# Nanobody design against toxin HigB-1

The target is toxin HigB-1 from Pseudomonadota.

Target sequence: MAIQSFSCPDTEELFTTGKNARFANIRDVAIRKLTQLDAAPTVVFMKMPPGNDLKFYDGAWHVRIKQQWRLIFKWGDAGPYDVRIDDPH

Starting nanobody (VHH), numbered sequentially along the chain: QVQLQESGGGLVQPGGSLRLSCAASGRTLDDYLVSWFRQAPGKEREFVAVAVFSVPTPFYADSVQGRFTVSRDDAKNTVYLQMNSLKPEDTAVYYCAIIPLSSEDLEFKYWGQGTQVTVSS

The predicted pose of the binder on its target:
Amino acid sequence: MAIQSFSCPDTEELFTTGKNARFANIRDVAIRKLTQLDAAPTVVFMKMPPGNDLKFYDGAWHVRIKQQWRLIFKWGDAGPYDVRIDDPH
Amino acid sequence: QVQLQESGGGLVQPGGSLRLSCAASGRTLDDYLVSWFRQAPGKEREFVAVAVFSVPTPFYADSVQGRFTVSRDDAKNTVYLQMNSLKPEDTAVYYCAIIPLSSEDLEFKYWGQGTQVTVSS
Repeated sequence: MAIQSFSCPDTEELFTTGKNARFANIRDVAIRKLTQLDAAPTVVFMKMPPGNDLKFYDGAWHVRIKQQWRLIFKWGDAGPYDVRIDDPH
Repeated sequence: QVQLQESGGGLVQPGGSLRLSCAASGRTLDDYLVSWFRQAPGKEREFVAVAVFSVPTPFYADSVQGRFTVSRDDAKNTVYLQMNSLKPEDTAVYYCAIIPLSSEDLEFKYWGQGTQVTVSS
């Protein structure tokens, strides 16, 4: 189901334009994970590949991008929302 | 409640091809994430490929990308793994496993019995 909203302007810029300075070093992987999320019929789809390390905590779903970077989102009736990439510190 | 049976394994020379099948009974696969795994002797089970009915592009492990293709036959309630350009390192027992798209626990609980693939000169 398509991504309904972003809670991070940098993440939205990366997804819509393919570029963003904050995420330059993780760009290709981050775009791949965002593309998977946009196509996901349910959150279970994000379970694979295993490197996604899908987990729910602190009120949101987390998917591993690289090292410390995570794709963070909530899941509602219309699909994923409040999507952001962050270093959860 | 749902049962899976893999078939199509065998002995093949390097560079050859095999087509594995994962036939389901009890439930249609439409409501499931279907994944292929493999386990070589003395190694941990590893991910090979995943497919969902409603998603046009399956995902593959890097080691098989471009050589393996997942397809399905809804009338036969079966998912296929087409394995091309086989290498000795592809030798393993291949398993299919499923998880409901509505699953809350995110664990693969339904597994087939496995089918042996051996790639050798």

All structures and binding effects described here come from computation, not from experiment.

## 1. P58S and S103E

The P58S/S103E mutant shows improved predicted binding over the starting nanobody. In CDR2, S58 grazes target F45, where proline made no lasting contact, while in CDR3, E103 gives up serine's faint touch on target V44. Nearby, binder V50 gains target F45, and binder V52 and T57 gain target P41, although binder I99 loses target V44 and binder L101 loses a backbone hydrogen bond to target T42. Removing the rigid proline may let CDR2 settle closer, but neither mutation is tested alone. This mutant becomes the current lead.

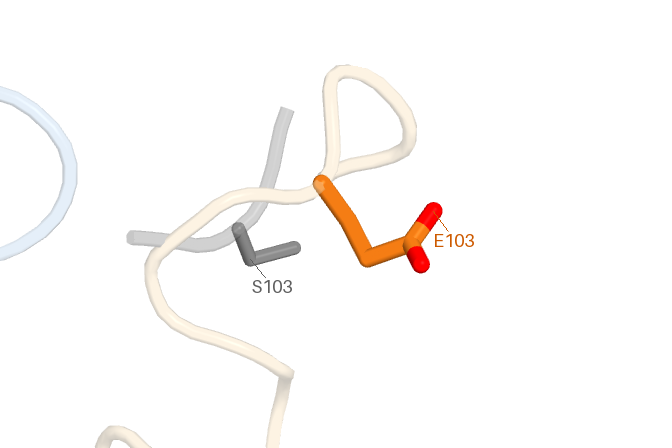
Close-up of S103E, with the old side chain gray and the new one orange; target residues, blue in these close-ups, are too distant to be drawn here. These views use one predicted model apiece and draw its polar contacts as dashes; only those that persist from model to model count as bonds in the text.

## 2. S35A, V55I and T57V

With S35A, V55I and T57V, predicted binding comes out weaker than for the current lead. In the lead, S35 in CDR1 brushes target M48, while V55 and T57 in CDR2 lie against target P41, with T57 also meeting target F45. The mutant cannot be placed reliably on the target, so contacts do not explain the loss, and it is dropped.

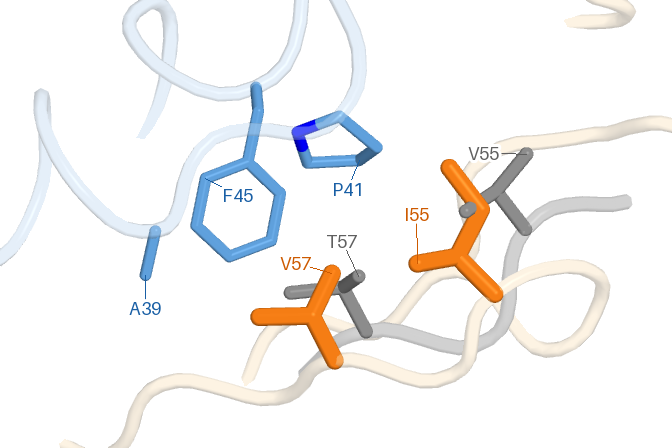
T57V and V55I, shown with target A39, P41 and F45.

## 3. T57V, F59W and K109M

The T57V/F59W/K109M mutant is expected to gain a great deal of affinity. V57 keeps threonine's contacts with target P41 and F45, replacing a hydroxyl with a methyl beside these nonpolar rings. Also in CDR2, the larger W59 keeps target Q36 and F45 and trades target P49 for T35. In CDR3, M109 reaches target M48, where lysine had no stable partner.

Binder F37, I99 and E103 gain target P50, M48 and W61 respectively, while binder F108 lets go of target M48. Better hydrophobic coverage is a plausible cause, and all three mutations carry forward.

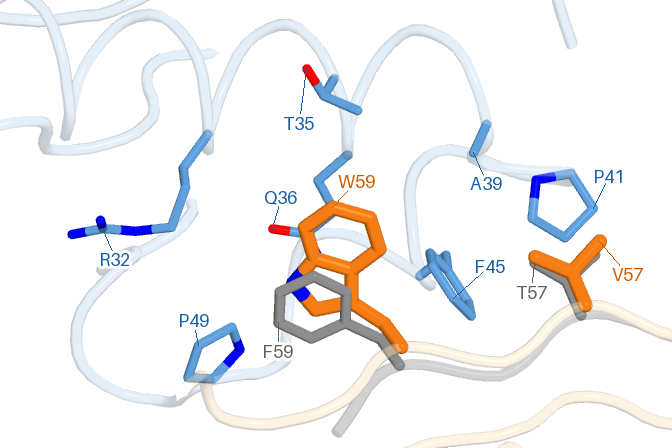
F59W and T57V, shown with target T35, Q36, P41, F45 and P49.

## 4. L33V

The L33V mutant shows reduced predicted binding. Leucine at this CDR1 position spans target V44 and F45, whereas valine meets only V44 and is probably too short to cover both. Binder E103 also loses target W61. The lead keeps L33.

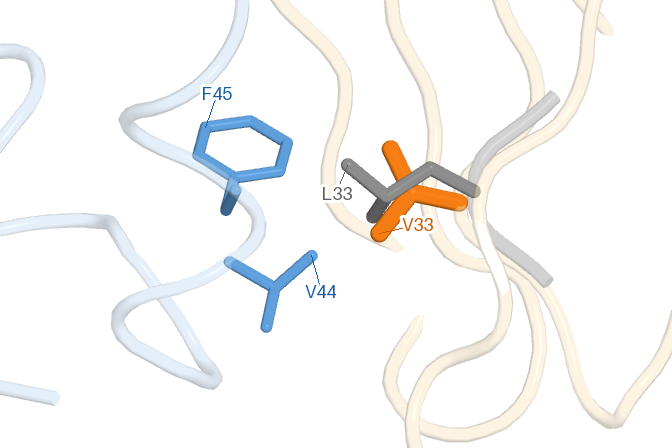
L33V, shown with target V44 and F45.

## 5. L33F, I99L and L106G

With L33F, I99L and L106G, computed binding comes out far weaker than for the current lead, and no dependable pose emerges. In the lead, L33 covers target V44 and F45, while in CDR3, I99 meets target M48 and L106 meets target V44 and W61. Glycine removes a hydrophobic side chain entirely and phenylalanine may crowd its site, but the causes cannot be separated. None of the mutations is kept.

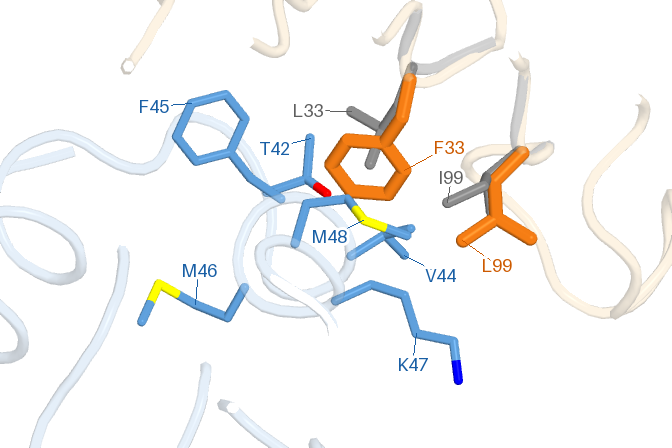
L33F and I99L, with the mutant laid onto the lead's pose, near target V44, F45, K47 and M48.

## 6. W59F

The W59F mutant is predicted to lose affinity. Phenylalanine retains target Q36 and F45 and touches target R32 and P49, but leaves target T35. Tryptophan's broader ring seems to fit better against the target helix bearing T35 and Q36. This reversal suggests that F59W contributes to the predicted gain in mutant 3, and W59 stays.

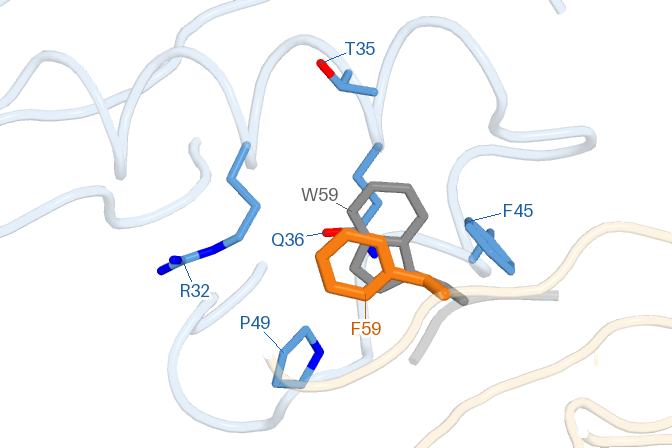
W59F, shown with target R32, T35, Q36, F45 and P49.

## 7. W59D, I99Y and E103Y

The W59D/I99Y/E103Y mutant shows sharply reduced predicted binding, and its placement on the target is uncertain. Aspartate puts a small, charged group where tryptophan covered target T35, Q36 and F45. The tyrosines add bulk where I99 met target M48 and E103 met target V43 and W61. Lost packing and crowding are both possible, and the lead is unchanged.

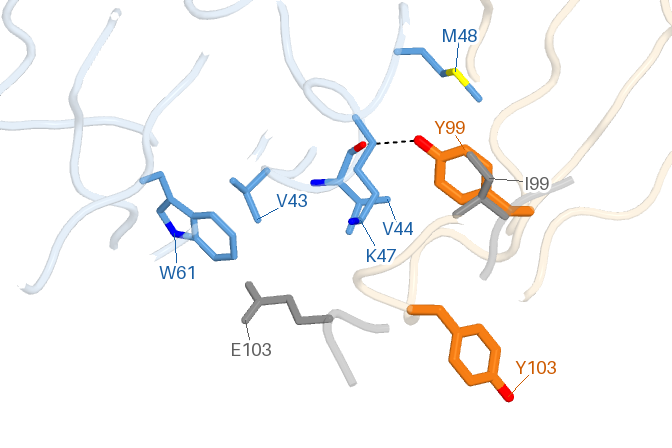
I99Y and E103Y, shown with target V43, V44, K47, M48 and W61.

## 8. L33A, S35G and W59F

With L33A, S35G and W59F, modelled binding comes out much weaker than for the current lead. All three side chains shrink, at positions facing target V44, M48 and the surface around F45, and the model finds no convincing bound arrangement. W59F alone still gives a defined pose, so the CDR1 truncations probably add to the damage. The mutant is discarded.

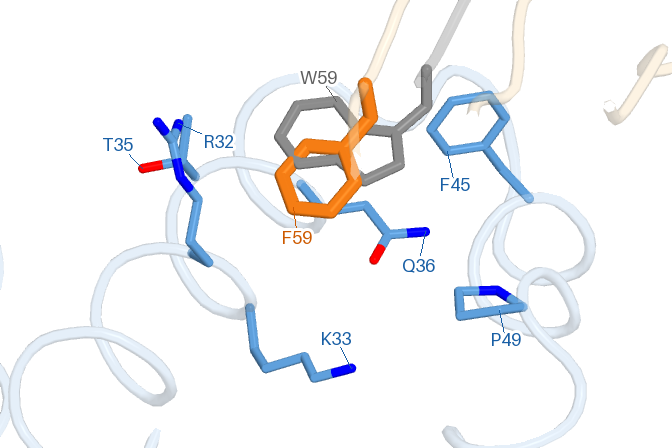
W59F, shown with target R32, T35, Q36, F45 and P49.

## 9. E103M

The E103M mutant is expected to roughly match the affinity of the current lead. Methionine rests against target V43 and W61 just as glutamate does. The contact may rely on the carbon portion of either side chain, with the charge mattering little. E103 stays for now.

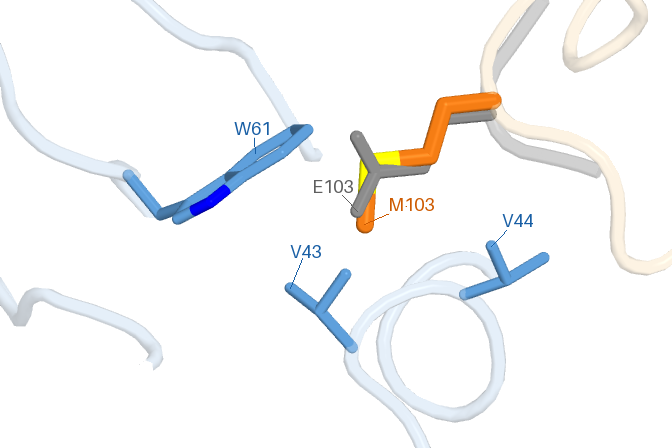
E103M, shown with target V43, V44 and W61.

## 10. V50I

The V50I mutant shows reduced predicted binding. Both side chains at this CDR2 position touch target F45 and M48, so the contacts do not account for the difference. The space may be too snug for an extra carbon, and V50 is retained.

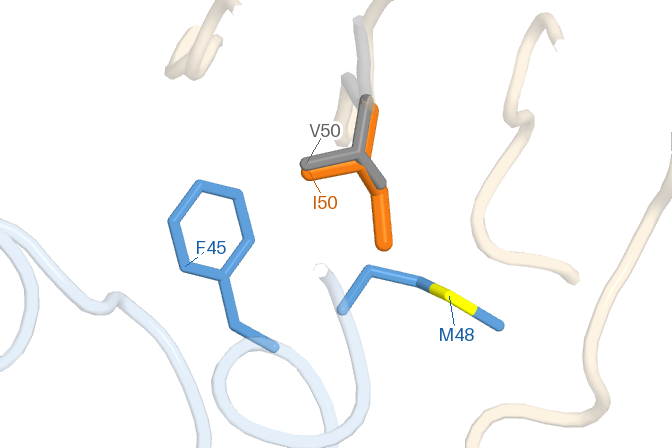
V50I, shown with target F45 and M48.

## 11. F53L, E103I and E107D

With F53L, E103I and E107D, predicted binding comes out stronger than for the current lead. In CDR3, D107 forms a salt bridge with target K47 that the longer glutamate did not make, and binder I99 gains contact with the same lysine. I103 keeps target W61 but loses target V43. Position 53 in CDR2 has no persistent contact before or after. The charge pair is an appealing explanation, though it is not isolated, and all three mutations join the lead.

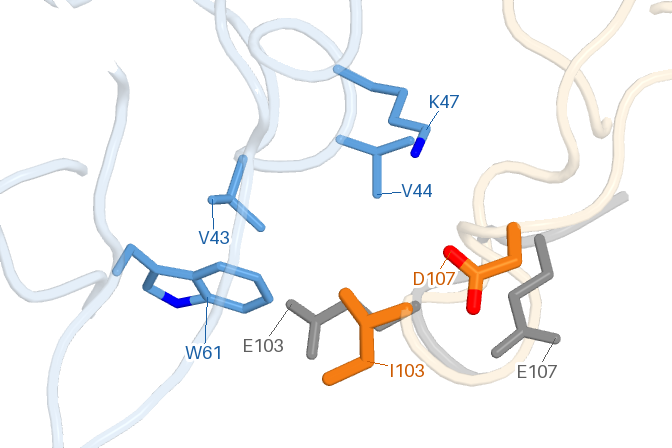
E103I and E107D, shown with target V43, V44, K47 and W61.

## 12. V55M, V57W and W59Y

The V55M/V57W/W59Y mutant is predicted to lose much of its affinity, and the nanobody shifts on the target. M55 extends beyond target P41 to A39 and F45, while W57 swaps target P41 for Q36. Y59 hydrogen-bonds to target R32 and touches P49, but abandons target T35, Q36 and F45.

Binder L33, V50 and V52 lose target V44, F45 and P41 respectively, and new contacts from binder L33 and L101 do not appear to compensate. Extra bulk at 55 and 57 may push CDR2 out of place. The lead stands.

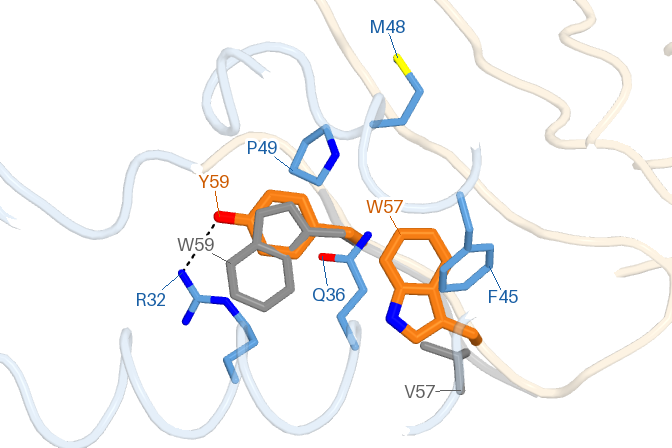
W59Y and V57W, with the lead laid onto the new pose, near target R32, Q36, F45 and P49.

## 13. L106M

The L106M mutant shows improved predicted binding. In the current lead, leucine touches target V44 and W61. Methionine keeps both and adds target K47 and L54, while binder I103 regains target V43. Leucine reached K47 and L54 in the starting design, so the flexible, unbranched methionine may simply fit this largely nonpolar pocket better in the present context. M106 carries forward.

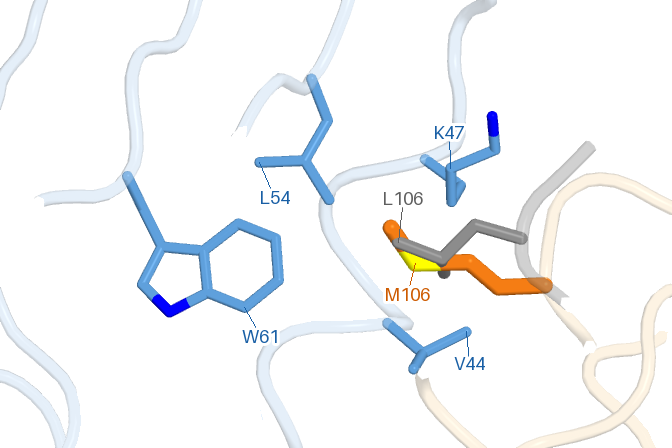
L106M, shown with target V44, K47, L54 and W61.

## 14. V55L and M106H

With V55L and M106H, computed binding comes out far weaker than for the current lead. L55 touches target P41 as valine does. H106, however, holds none of methionine's contacts with target V44, K47, L54 and W61, and binder L101 loses target V44 too. The rigid, polar histidine is the likelier cause, though V55L is not tested separately. Neither is kept.

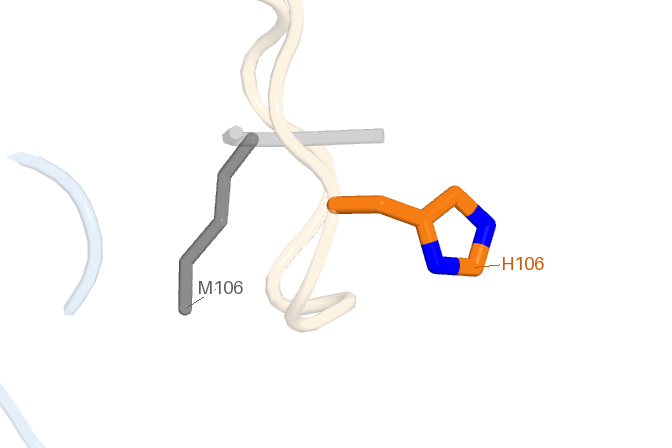
M106H, with the lead laid onto the new pose and no target residue close enough to be drawn.

## 15. W59F

On the current lead, the W59F mutant is expected to lose affinity. Phenylalanine keeps target Q36 and F45 and picks up target P49, but gives up target R32 and T35. Binder V57 gains target A39, while binder I99 loses target K47. As in mutant 6, the smaller ring misses target T35, and W59 remains.

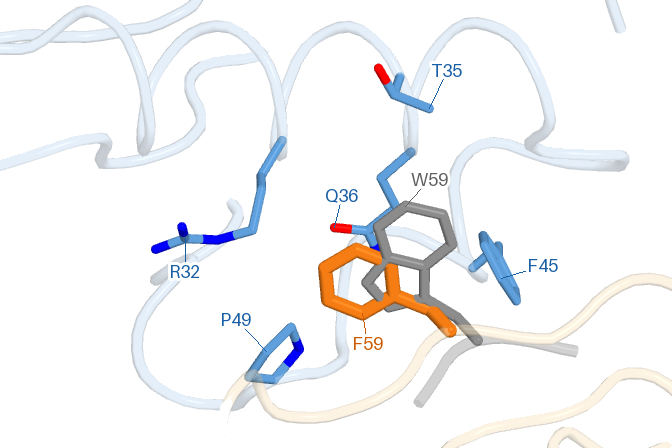
W59F, shown with target R32, T35, Q36, F45 and P49.

## 16. W59F and I103A

The W59F/I103A mutant shows reduced predicted binding. F59 again exchanges target T35 for P49, and binder V57 again gains target A39. Where isoleucine lay against target V43 and W61, A103 only skims target V44 and W61. Since W59F is unfavorable by itself, any cost of the alanine is unclear. The lead is unchanged.

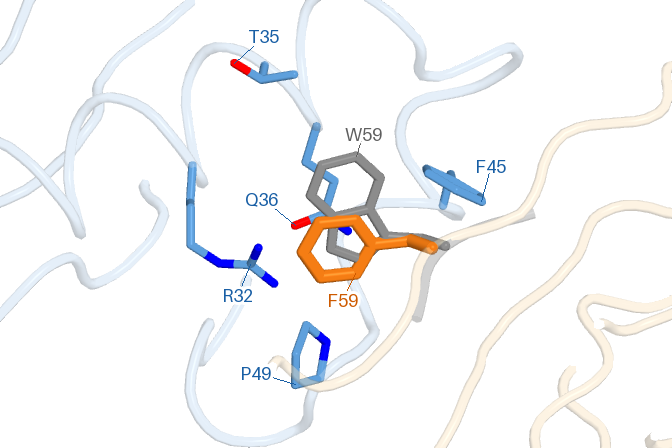
W59F, shown with target R32, T35, Q36, F45 and P49.

## 17. L33D and S58R

With L33D and S58R, modelled binding comes out much weaker than for the current lead, with no trustworthy pose. Aspartate replaces the leucine covering target V44 and F45, and arginine replaces a serine that grazes target F45. Burying a charge against nonpolar side chains is generally costly, which makes L33D a suspect, though the bulky arginine may contribute. Both are dropped.

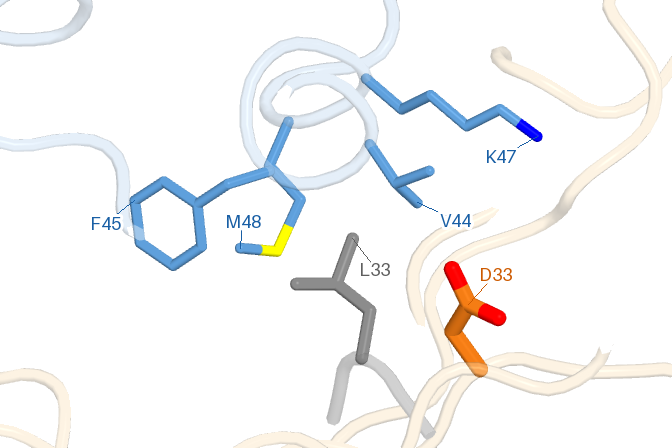
L33D, shown with target V44, F45, K47 and M48.

## 18. L33M, I99V and L101Q

The L33M/I99V/L101Q mutant is predicted to lose affinity. M33 preserves the contacts with target V44 and F45, but CDR3 loosens. Isoleucine at 99 pressed against target K47 and M48, whereas the shorter valine only brushes target V44 and M48. The polar Q101 skims target T42 and V44, where leucine sat firmly on V44, and binder M106 loses target K47. Thinner hydrophobic packing probably explains the result, and the lead stays.

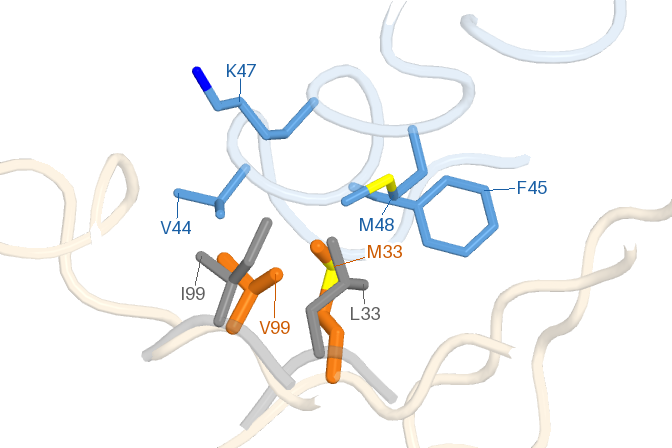
L33M and I99V, shown with target V44, F45, K47 and M48.

## 19. W59F, S102T and M106L

The W59F/S102T/M106L mutant shows greatly reduced predicted binding. F59 once more loses target T35, and T102 in CDR3 grazes target V44 just as serine does. L106 keeps target V44 and makes a backbone hydrogen bond to target K47, but leaves target L54 and W61. Binder L101 loses target V44, and the salt bridge from binder D107 to target K47 disappears. Tryptophan at 59 and methionine at 106 are each favored in single comparisons, so removing both plausibly compounds the loss. The mutant is discarded.

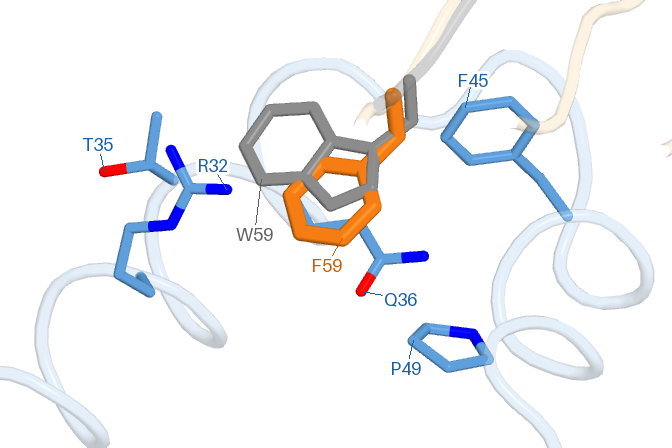
W59F, shown with target R32, T35, Q36, F45 and P49.

## The final design

Mutant 13 is the best overall, with a confidently modelled interface and far stronger predicted binding than the starting nanobody. It carries F53L, T57V, P58S, F59W, S103I, L106M, E107D and K109M.

Final sequence: QVQLQESGGGLVQPGGSLRLSCAASGRTLDDYLVSWFRQAPGKEREFVAVAVLSVPVSWYADSVQGRFTVSRDDAKNTVYLQMNSLKPEDTAVYYCAIIPLSIEDMDFMYWGQGTQVTVSS

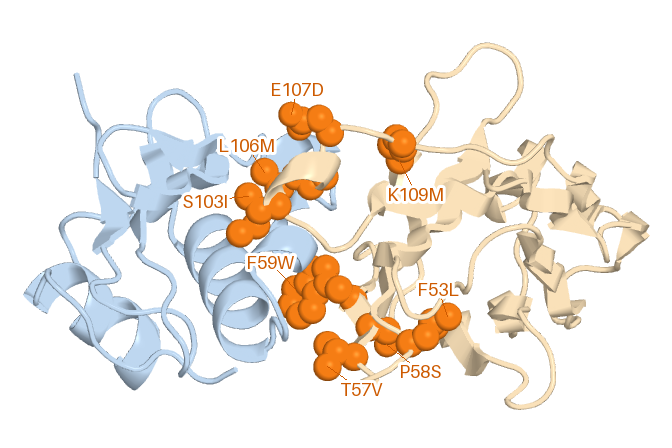
The final complex, with the target pale blue, the binder pale orange and the side chains that differ from the start as orange spheres.

## What HigB-1 wants from a binder

The predictions favor close hydrophobic coverage of the target stretch from P41 to P50. Binder L33 spans target V44 and F45, and compact valines at binder 50, 52, 55 and 57 cluster around target P41 and F45. Target M48 is met by binder V50, I99 and M109, along with framework F37 and F47.

On either side, the clearest preferences are tryptophan at binder 59, against target R32, T35, Q36 and F45, and methionine at binder 106, among target V44, K47, L54 and W61. Binder 103 is more tolerant, with glutamate, methionine and isoleucine all reaching target W61. Acidic binder residues pair with the target's positive charges, D107 with K47 and framework D62 with R32, while the backbone of binder Y60 also hydrogen-bonds to target R32. None of these polar contacts is tested alone.

The predictions disfavor shortening binder L33, shrinking W59 or enlarging V50. On the less direct evidence of combined mutants, they also argue against charge at binder 33 or 59, bulky residues at 55 and 57, and glycine or histidine at 106.